The target is plasmid stabilization protein from Micrococcales: MTARRVVSTRRADEDIVRALEGYLEAEAREAASDLIQALQDARDLLSMHPSLGSARHAAETGILELRSLALRRFPFILFYTDDADAVRIHRVLHSSRDLPAELTGD

The starting antibody Fv has a heavy chain (HC) and a light chain (LC), each numbered sequentially: VH: EVQLVQSGAEVKKPGSSVKVSCKASGYTSRQRVMHWVRQAPGQSLEWIGYINRLFREADYNQKFKNRATLTVDNPTNTAYMELSSLRSEDTAFYYCVNLEGDLFYWGQGTLVTVSS VL: DIQLTQSPSTLSASVGDRVTITCRASESVKQFGKNYLTWFQQKPGKAPKLLMYAASKLASGVPSRFSGSGSGTEFTLTISSLQPDDFATYYCQQHKNDPWSFGQGTKVEVK

This is the structural model for those sequences.
Amino acid sequence: MTARRVVSTRRADEDIVRALEGYLEAEAREAASDLIQALQDARDLLSMHPSLGSARHAAETGILELRSLALRRFPFILFYTDDADAVRIHRVLHSSRDLPAELTGD
Amino acid sequence: EVQLVQSGAEVKKPGSSVKVSCKASGYTSRQRVMHWVRQAPGQSLEWIGYINRLFREADYNQKFKNRATLTVDNPTNTAYMELSSLRSEDTAFYYCVNLEGDLFYWGQGTLVTVSS
Amino acid sequence: DIQLTQSPSTLSASVGDRVTITCRASESVKQFGKNYLTWFQQKPGKAPKLLMYAASKLASGVPSRFSGSGSGTEFTLTISSLQPDDFATYYCQQHKNDPWSFGQGTKVEVK
């Protein structure tokens, strides 16, 4: 099994910055650092096991082959696809959001 | 076995727009992304961005963010690159590029010449 | 953004010569143990042709006189014995990160 390149879209990067800013504004520096580590651990996991995430959101959104992976100890979900060139993370969203609307929006 | 066929050469005046097409065949279901690259005559290559045909969303090199528009027409397997407010510096070969793993598949290129 | 710098910019050589081209990256192009460094060959009026991928792996149909080495930030392309078909411009490229980056090119021309 060969490791896959894992990349983030611009929109996913913006999602991550927003999440980190939320913890920093709450003066939760250790939580922000732990979130960065959780994201890296998730990237490592997806690089070796791109099919690990749940397909439950695919039908609801109409986005075929969309998969999701919940972060350990954080209320964030990575939405990704296993593309021919890379595992591509499209969004990093808080689990309380209206996920179908967020995933099908602009 | 991806094959990419681009539209023909164009001659444009400064200030106008150009839209280059790239028709793909031989796709697998995982081929969701089309990249665009340009090369001015005698110069190196420059990445413009990519379009994701599943989400219909594009990511751009910051240099082109306000002038380039990448789109896709999924029924025809055709991607488009539009560049507006053309300048003489935009004279280049424009390529669509698709990847499978680390293997690059290039369109034949479209020469866009911008001259007054 | 990752910048790629090639040297030399132009190289004059004769058939049979050993040719070495270097590519230096401003930051590592390695992810999960793999180098996302590609070499292309380009002749006038043609699209770039894939030569090497993952720094050292030969593309299909490319002669074994081509080899690649290096890791992280420093890479070389070597042609062990230059042939007439090898007079061309060579580019290194990275796709570890967007935007993709290309070296400025190395033109290998007849001495």

All structures and outcomes here are computed predictions, not measurements.

## Variant 1

The edits are HC R32K and HC G101M. HC R32 forms salt bridges with target E65 and D83, and HC G101 makes a backbone hydrogen bond with target A84. The variant comes out far behind the start in the prediction. It cannot be placed reliably on the target, so no contacts explain the loss.

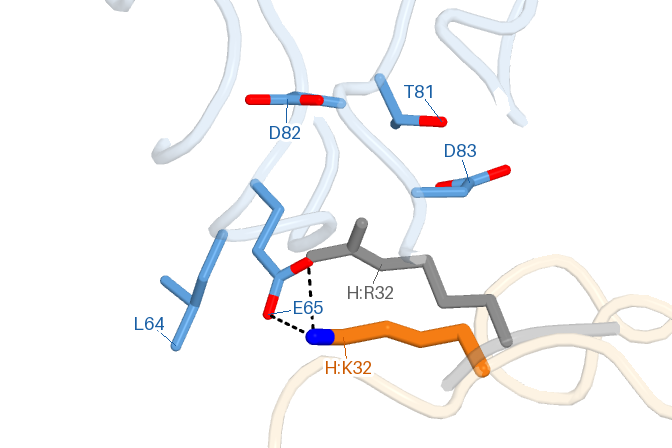
HC R32K is shown with the old side chain gray, the new one orange, and target residues including E65 and D83 blue. Only one of the repeated predictions is pictured each time, with dashes for its possible hydrogen bonds; only those that persist from model to model count as bonds in the text.

## Variant 2

HC L54A shortens a side chain resting on target I63, while LC H95Y replaces one against target R5. The prediction puts this pair ahead, making it the best design so far. HC A54 only grazes I63, LC Y95 keeps the hydrogen bond from its backbone to R5, and HC N52 gains one to target H90. A smaller residue may let the HC loop settle differently, though neither edit is tested alone.

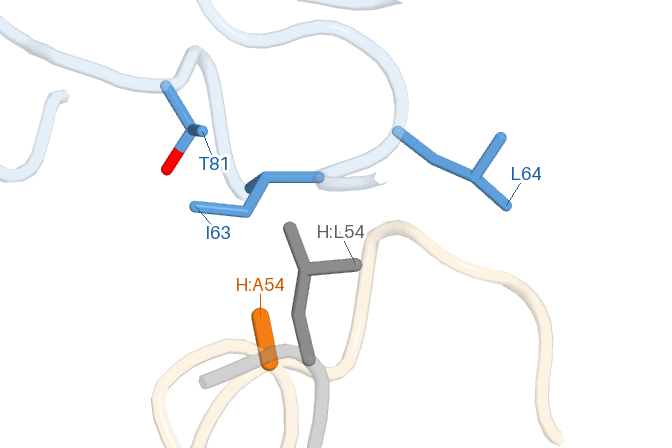
HC L54A is shown with target I63, L64 and T81.

## Variant 3

HC A54L and LC Y95H restore the starting residues beside target I63 and R5. HC L99I alters a contact with target D85, and LC Q31L replaces a glutamine hydrogen-bonded to the backbone of target V6. This variant falls far behind in the prediction. No dependable complex emerges, leaving the cause unclear.

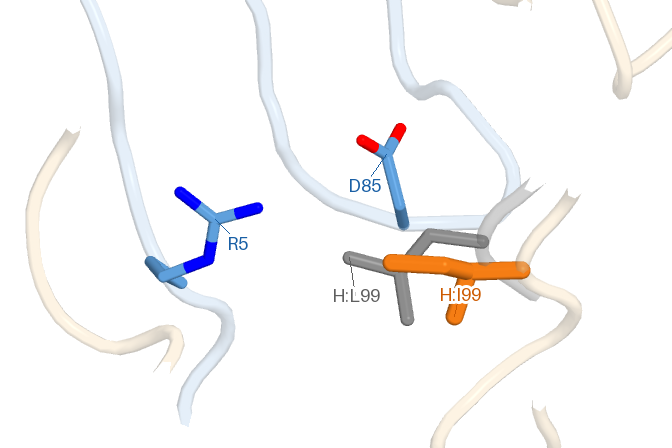
HC L99I is shown with target R5 and D85.

## Variant 4

HC A54L, beside target I63, now accompanies LC Q31E, at the backbone of target V6. The pair comes out far behind. LC E31 forms a salt bridge with target R43 and HC L54 rests on I63 again, but HC N52 loses its bond to target H90. The leucine plausibly reverses a favorable loop adjustment.

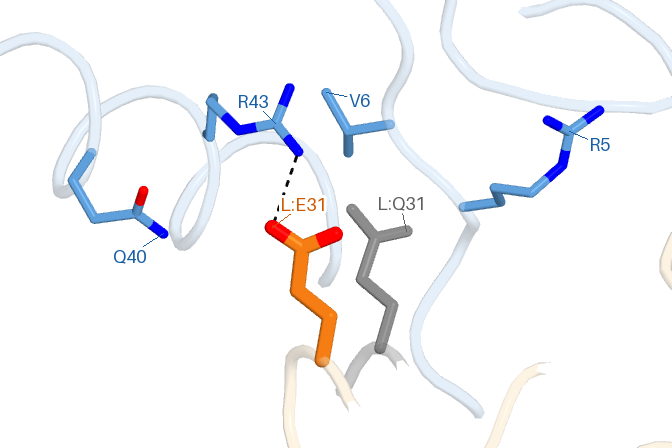
LC Q31E is shown with target V6, Q40 and R43.

## Variant 5

HC A54W enlarges the residue grazing target I63, and HC D59Q neutralizes a salt-bridge partner of target R10. In the prediction, the result lands far behind. HC W54 lies against target L64, while HC Q59 retains only a hydrogen bond to the R10 backbone. Added bulk, lost charge pairing or both may be responsible.

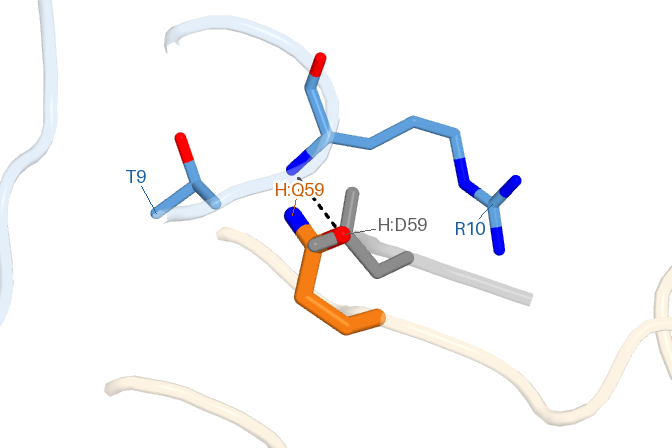
HC D59Q is shown with target T9 and R10.

## Variant 6

HC Y50W changes a ring that brushes target T9 and R88, and LC Y36F changes one lying on target R5. This combination comes out far behind. Both new rings make fuller contact, but HC E57 loses its salt bridge with target R11 and HC D59 its packing against target R10. Local gains may come at the expense of neighboring interactions.

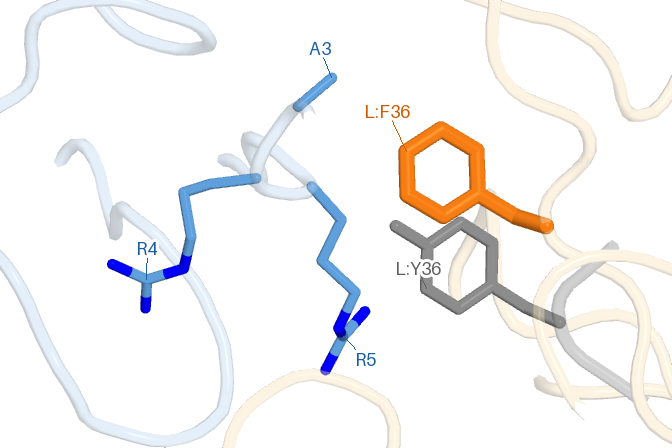
LC Y36F is shown with target A3, R4 and R5.

## Variant 7

HC V33R and HC Y50D introduce charges near target R88. LC F32Y adds a hydroxyl to the ring against target A3, V6, R43, D44 and S47, and LC Y95F removes one near target R5. The prediction leaves this variant far behind, without a trustworthy placement. Repulsion between HC R33 and target R88 is one untested possibility.

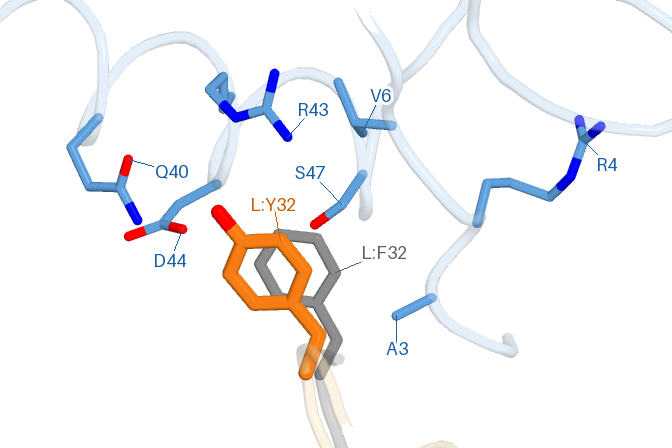
LC F32Y is laid onto the earlier design's pose, near target V6, R43, D44 and S47.

## Variant 8

LC Q31E and LC Y36W change residues touching target V6 and R5, respectively. LC K34T and LC P99H change residues with no lasting target contact. The variant comes out ahead, and all four edits enter the best design so far.

LC E31 pairs with target R43, and LC W36 spans target R4 and R5. R5 also gains packing from LC Y95 and a salt bridge from LC D98. Broad rings and acids probably suit these arginines, whose side chains end in flat, positive groups. Still, the R43 bridge also appears in variant 4, so it does not guarantee a gain.

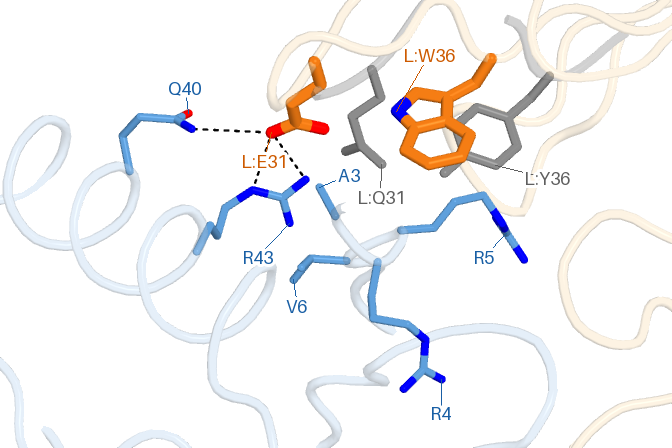
LC Q31E and LC Y36W are shown with target R4, R5, V6 and R43.

## Variant 9

HC F55M replaces the ring on target I63 and H90, and LC F32L the ring on target V6, R43, D44 and S47. HC Y50S and LC K96N alter glancing contacts around target T9 and V6. Together they come out behind. HC M55 keeps both partners, but LC L32 loses S47 and LC D98 loses its bridge to target R5. Leucine may cover the target helix less well than a ring.

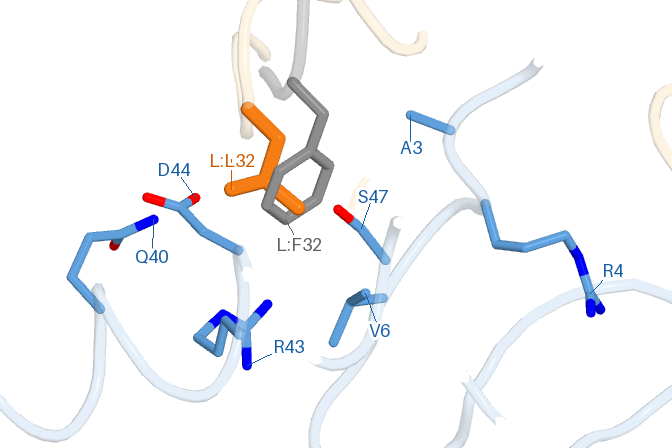
LC F32L is shown with target V6, R43, D44 and S47.

## Variant 10

HC D59N removes the charge beside target R10, and LC N97H changes a residue skimming target R5 and V7. The prediction places the pair behind. HC N59 now only brushes R10, and LC H97 only R5. As in variant 5, an acid may suit R10 better than an amide.

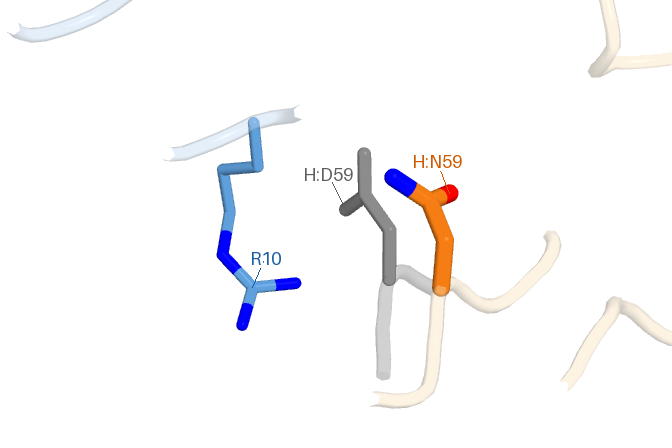
HC D59N is shown with target R10.

## Variant 11

HC S29F replaces a hydrogen-bond partner of target E65, and HC Q31R a residue grazing target A84. LC E31Q and LC Y95H revert the residues contacting target R43 and R5. The variant comes out about level with the best design so far. The binder shifts: HC F29 meets target L64 and E65, LC Q31 bonds to target S8 and D13, and HC D102 pairs with R5. These gains may offset the lost R43 bridge and reduced packing by LC F32.

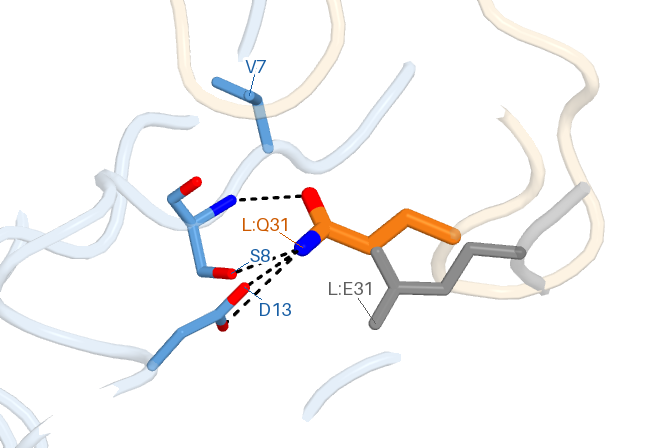
LC E31Q is shown with target V7, S8 and D13, with the old binder laid onto the new pose.

## Variant 12

HC N52D and LC K96P alter light contacts around target H90 and V6. HC L99V shortens the residue on target D85, and LC F32Y modifies the ring against the target's R43 helix. This set falls behind in the prediction. The edited residues keep nearly the same partners, so their contacts explain little, although LC E31 loses its R43 bridge and HC D59 its packing on target R10.

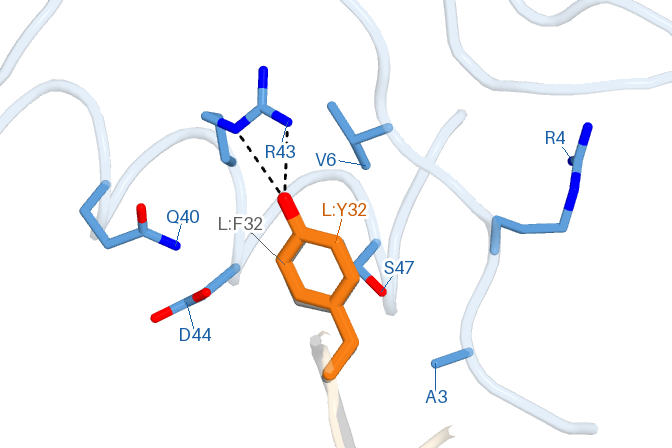
LC F32Y is shown with target V6, R43, D44 and S47.

## Variant 13

The edits are HC D59S, HC L99P, HC G101M and LC Y95W, at residues touching target R10, D85, A84 and R5, respectively. The variant comes out behind. HC M101 keeps its backbone bond and reaches target R4, but HC S59 scarcely meets R10, and HC R32 loses its bridge to target E65. Those losses may outweigh the added packing.

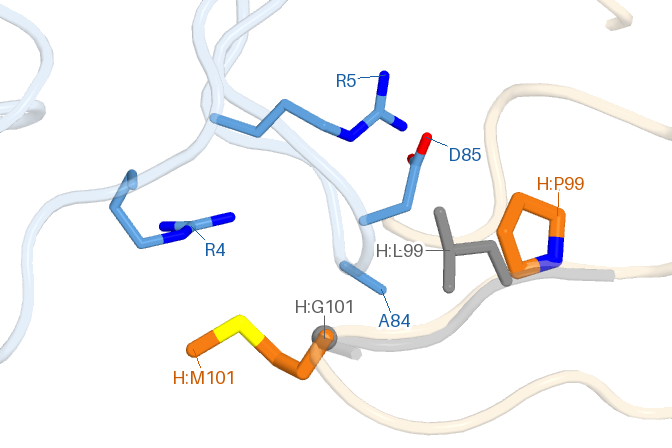
HC G101M and HC L99P are shown with target R4, R5, A84 and D85.

## Variant 14

HC Y50Q replaces a ring skimming target S8 through R10, and LC W36Q the ring across target R4 and R5. In the prediction, the pair ends up behind. The binder moves, leaving HC Q50 without a stable contact and LC Q36 just brushing target V6 and V7. Either ring may help hold the binder's orientation.

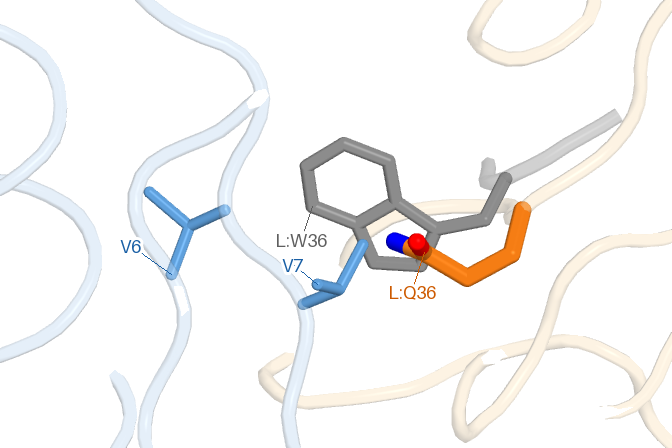
LC W36Q is shown with target V6 and V7, with the old binder laid onto the new pose.

## Variant 15

HC F55L, LC F32I and LC Y95E remove rings from target I63 and H90, the R43 helix, and R5, respectively. LC D98Y removes an acid paired with target R5 and R88. The variant comes out far behind, and its position on the target is uncertain. Losing aromatic packing and charge pairing together is a plausible cause.

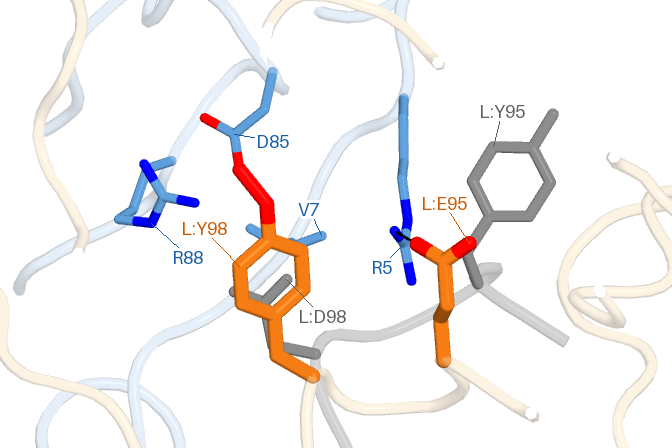
LC D98Y and LC Y95E are shown with target R5, V7, D85 and R88.

## What the target wants

The best design overall is variant 8, far ahead of the start in the prediction. It carries HC L54A together with LC Q31E, K34T, Y36W, H95Y and P99H.

Its sequence is: VH: EVQLVQSGAEVKKPGSSVKVSCKASGYTSRQRVMHWVRQAPGQSLEWIGYINRAFREADYNQKFKNRATLTVDNPTNTAYMELSSLRSEDTAFYYCVNLEGDLFYWGQGTLVTVSS VL: DIQLTQSPSTLSASVGDRVTITCRASESVKEFGTNWLTWFQQKPGKAPKLLMYAASKLASGVPSRFSGSGSGTEFTLTISSLQPDDFATYYCQQYKNDHWSFGQGTKVEVK

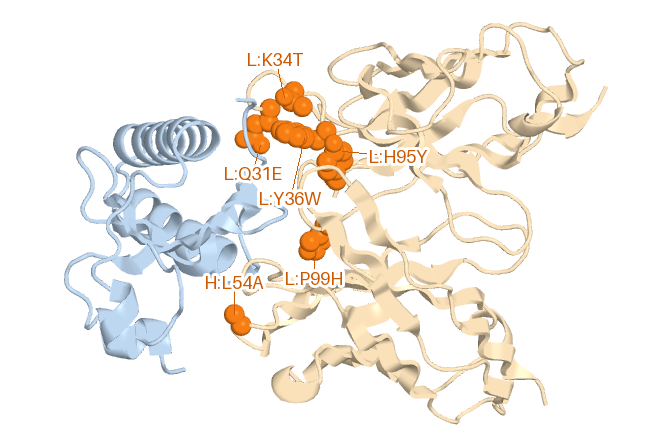
The final complex is shown with the target pale blue, the binder pale orange, and side chains that differ from the start as orange spheres.

Because edits always come in groups, preferences at single positions remain inferences. The predictions favor acids facing the target's arginines: HC E57 at R11, HC D59 at R10, LC D98 at R5 and R88, and, less decisively, LC E31 at R43. Conversely, HC R30 and HC R32 supply positive charge to the target's acidic E65, D82 and D83.

They also favor aromatic packing, with LC W36 and LC Y95 around target R5, LC F32 against target V6 and the R43 helix, and HC F55 on target I63 and H90. HC V33 and HC L99 add aliphatic contacts with target R88 and D85, while HC G101 bonds to the backbone of target A84.

The predictions disfavor bulk at HC 54, neutral residues at HC 59, and replacement of HC Y50, HC L99 or LC F32. Every variant with such an edit comes out behind, even when it gains new contacts.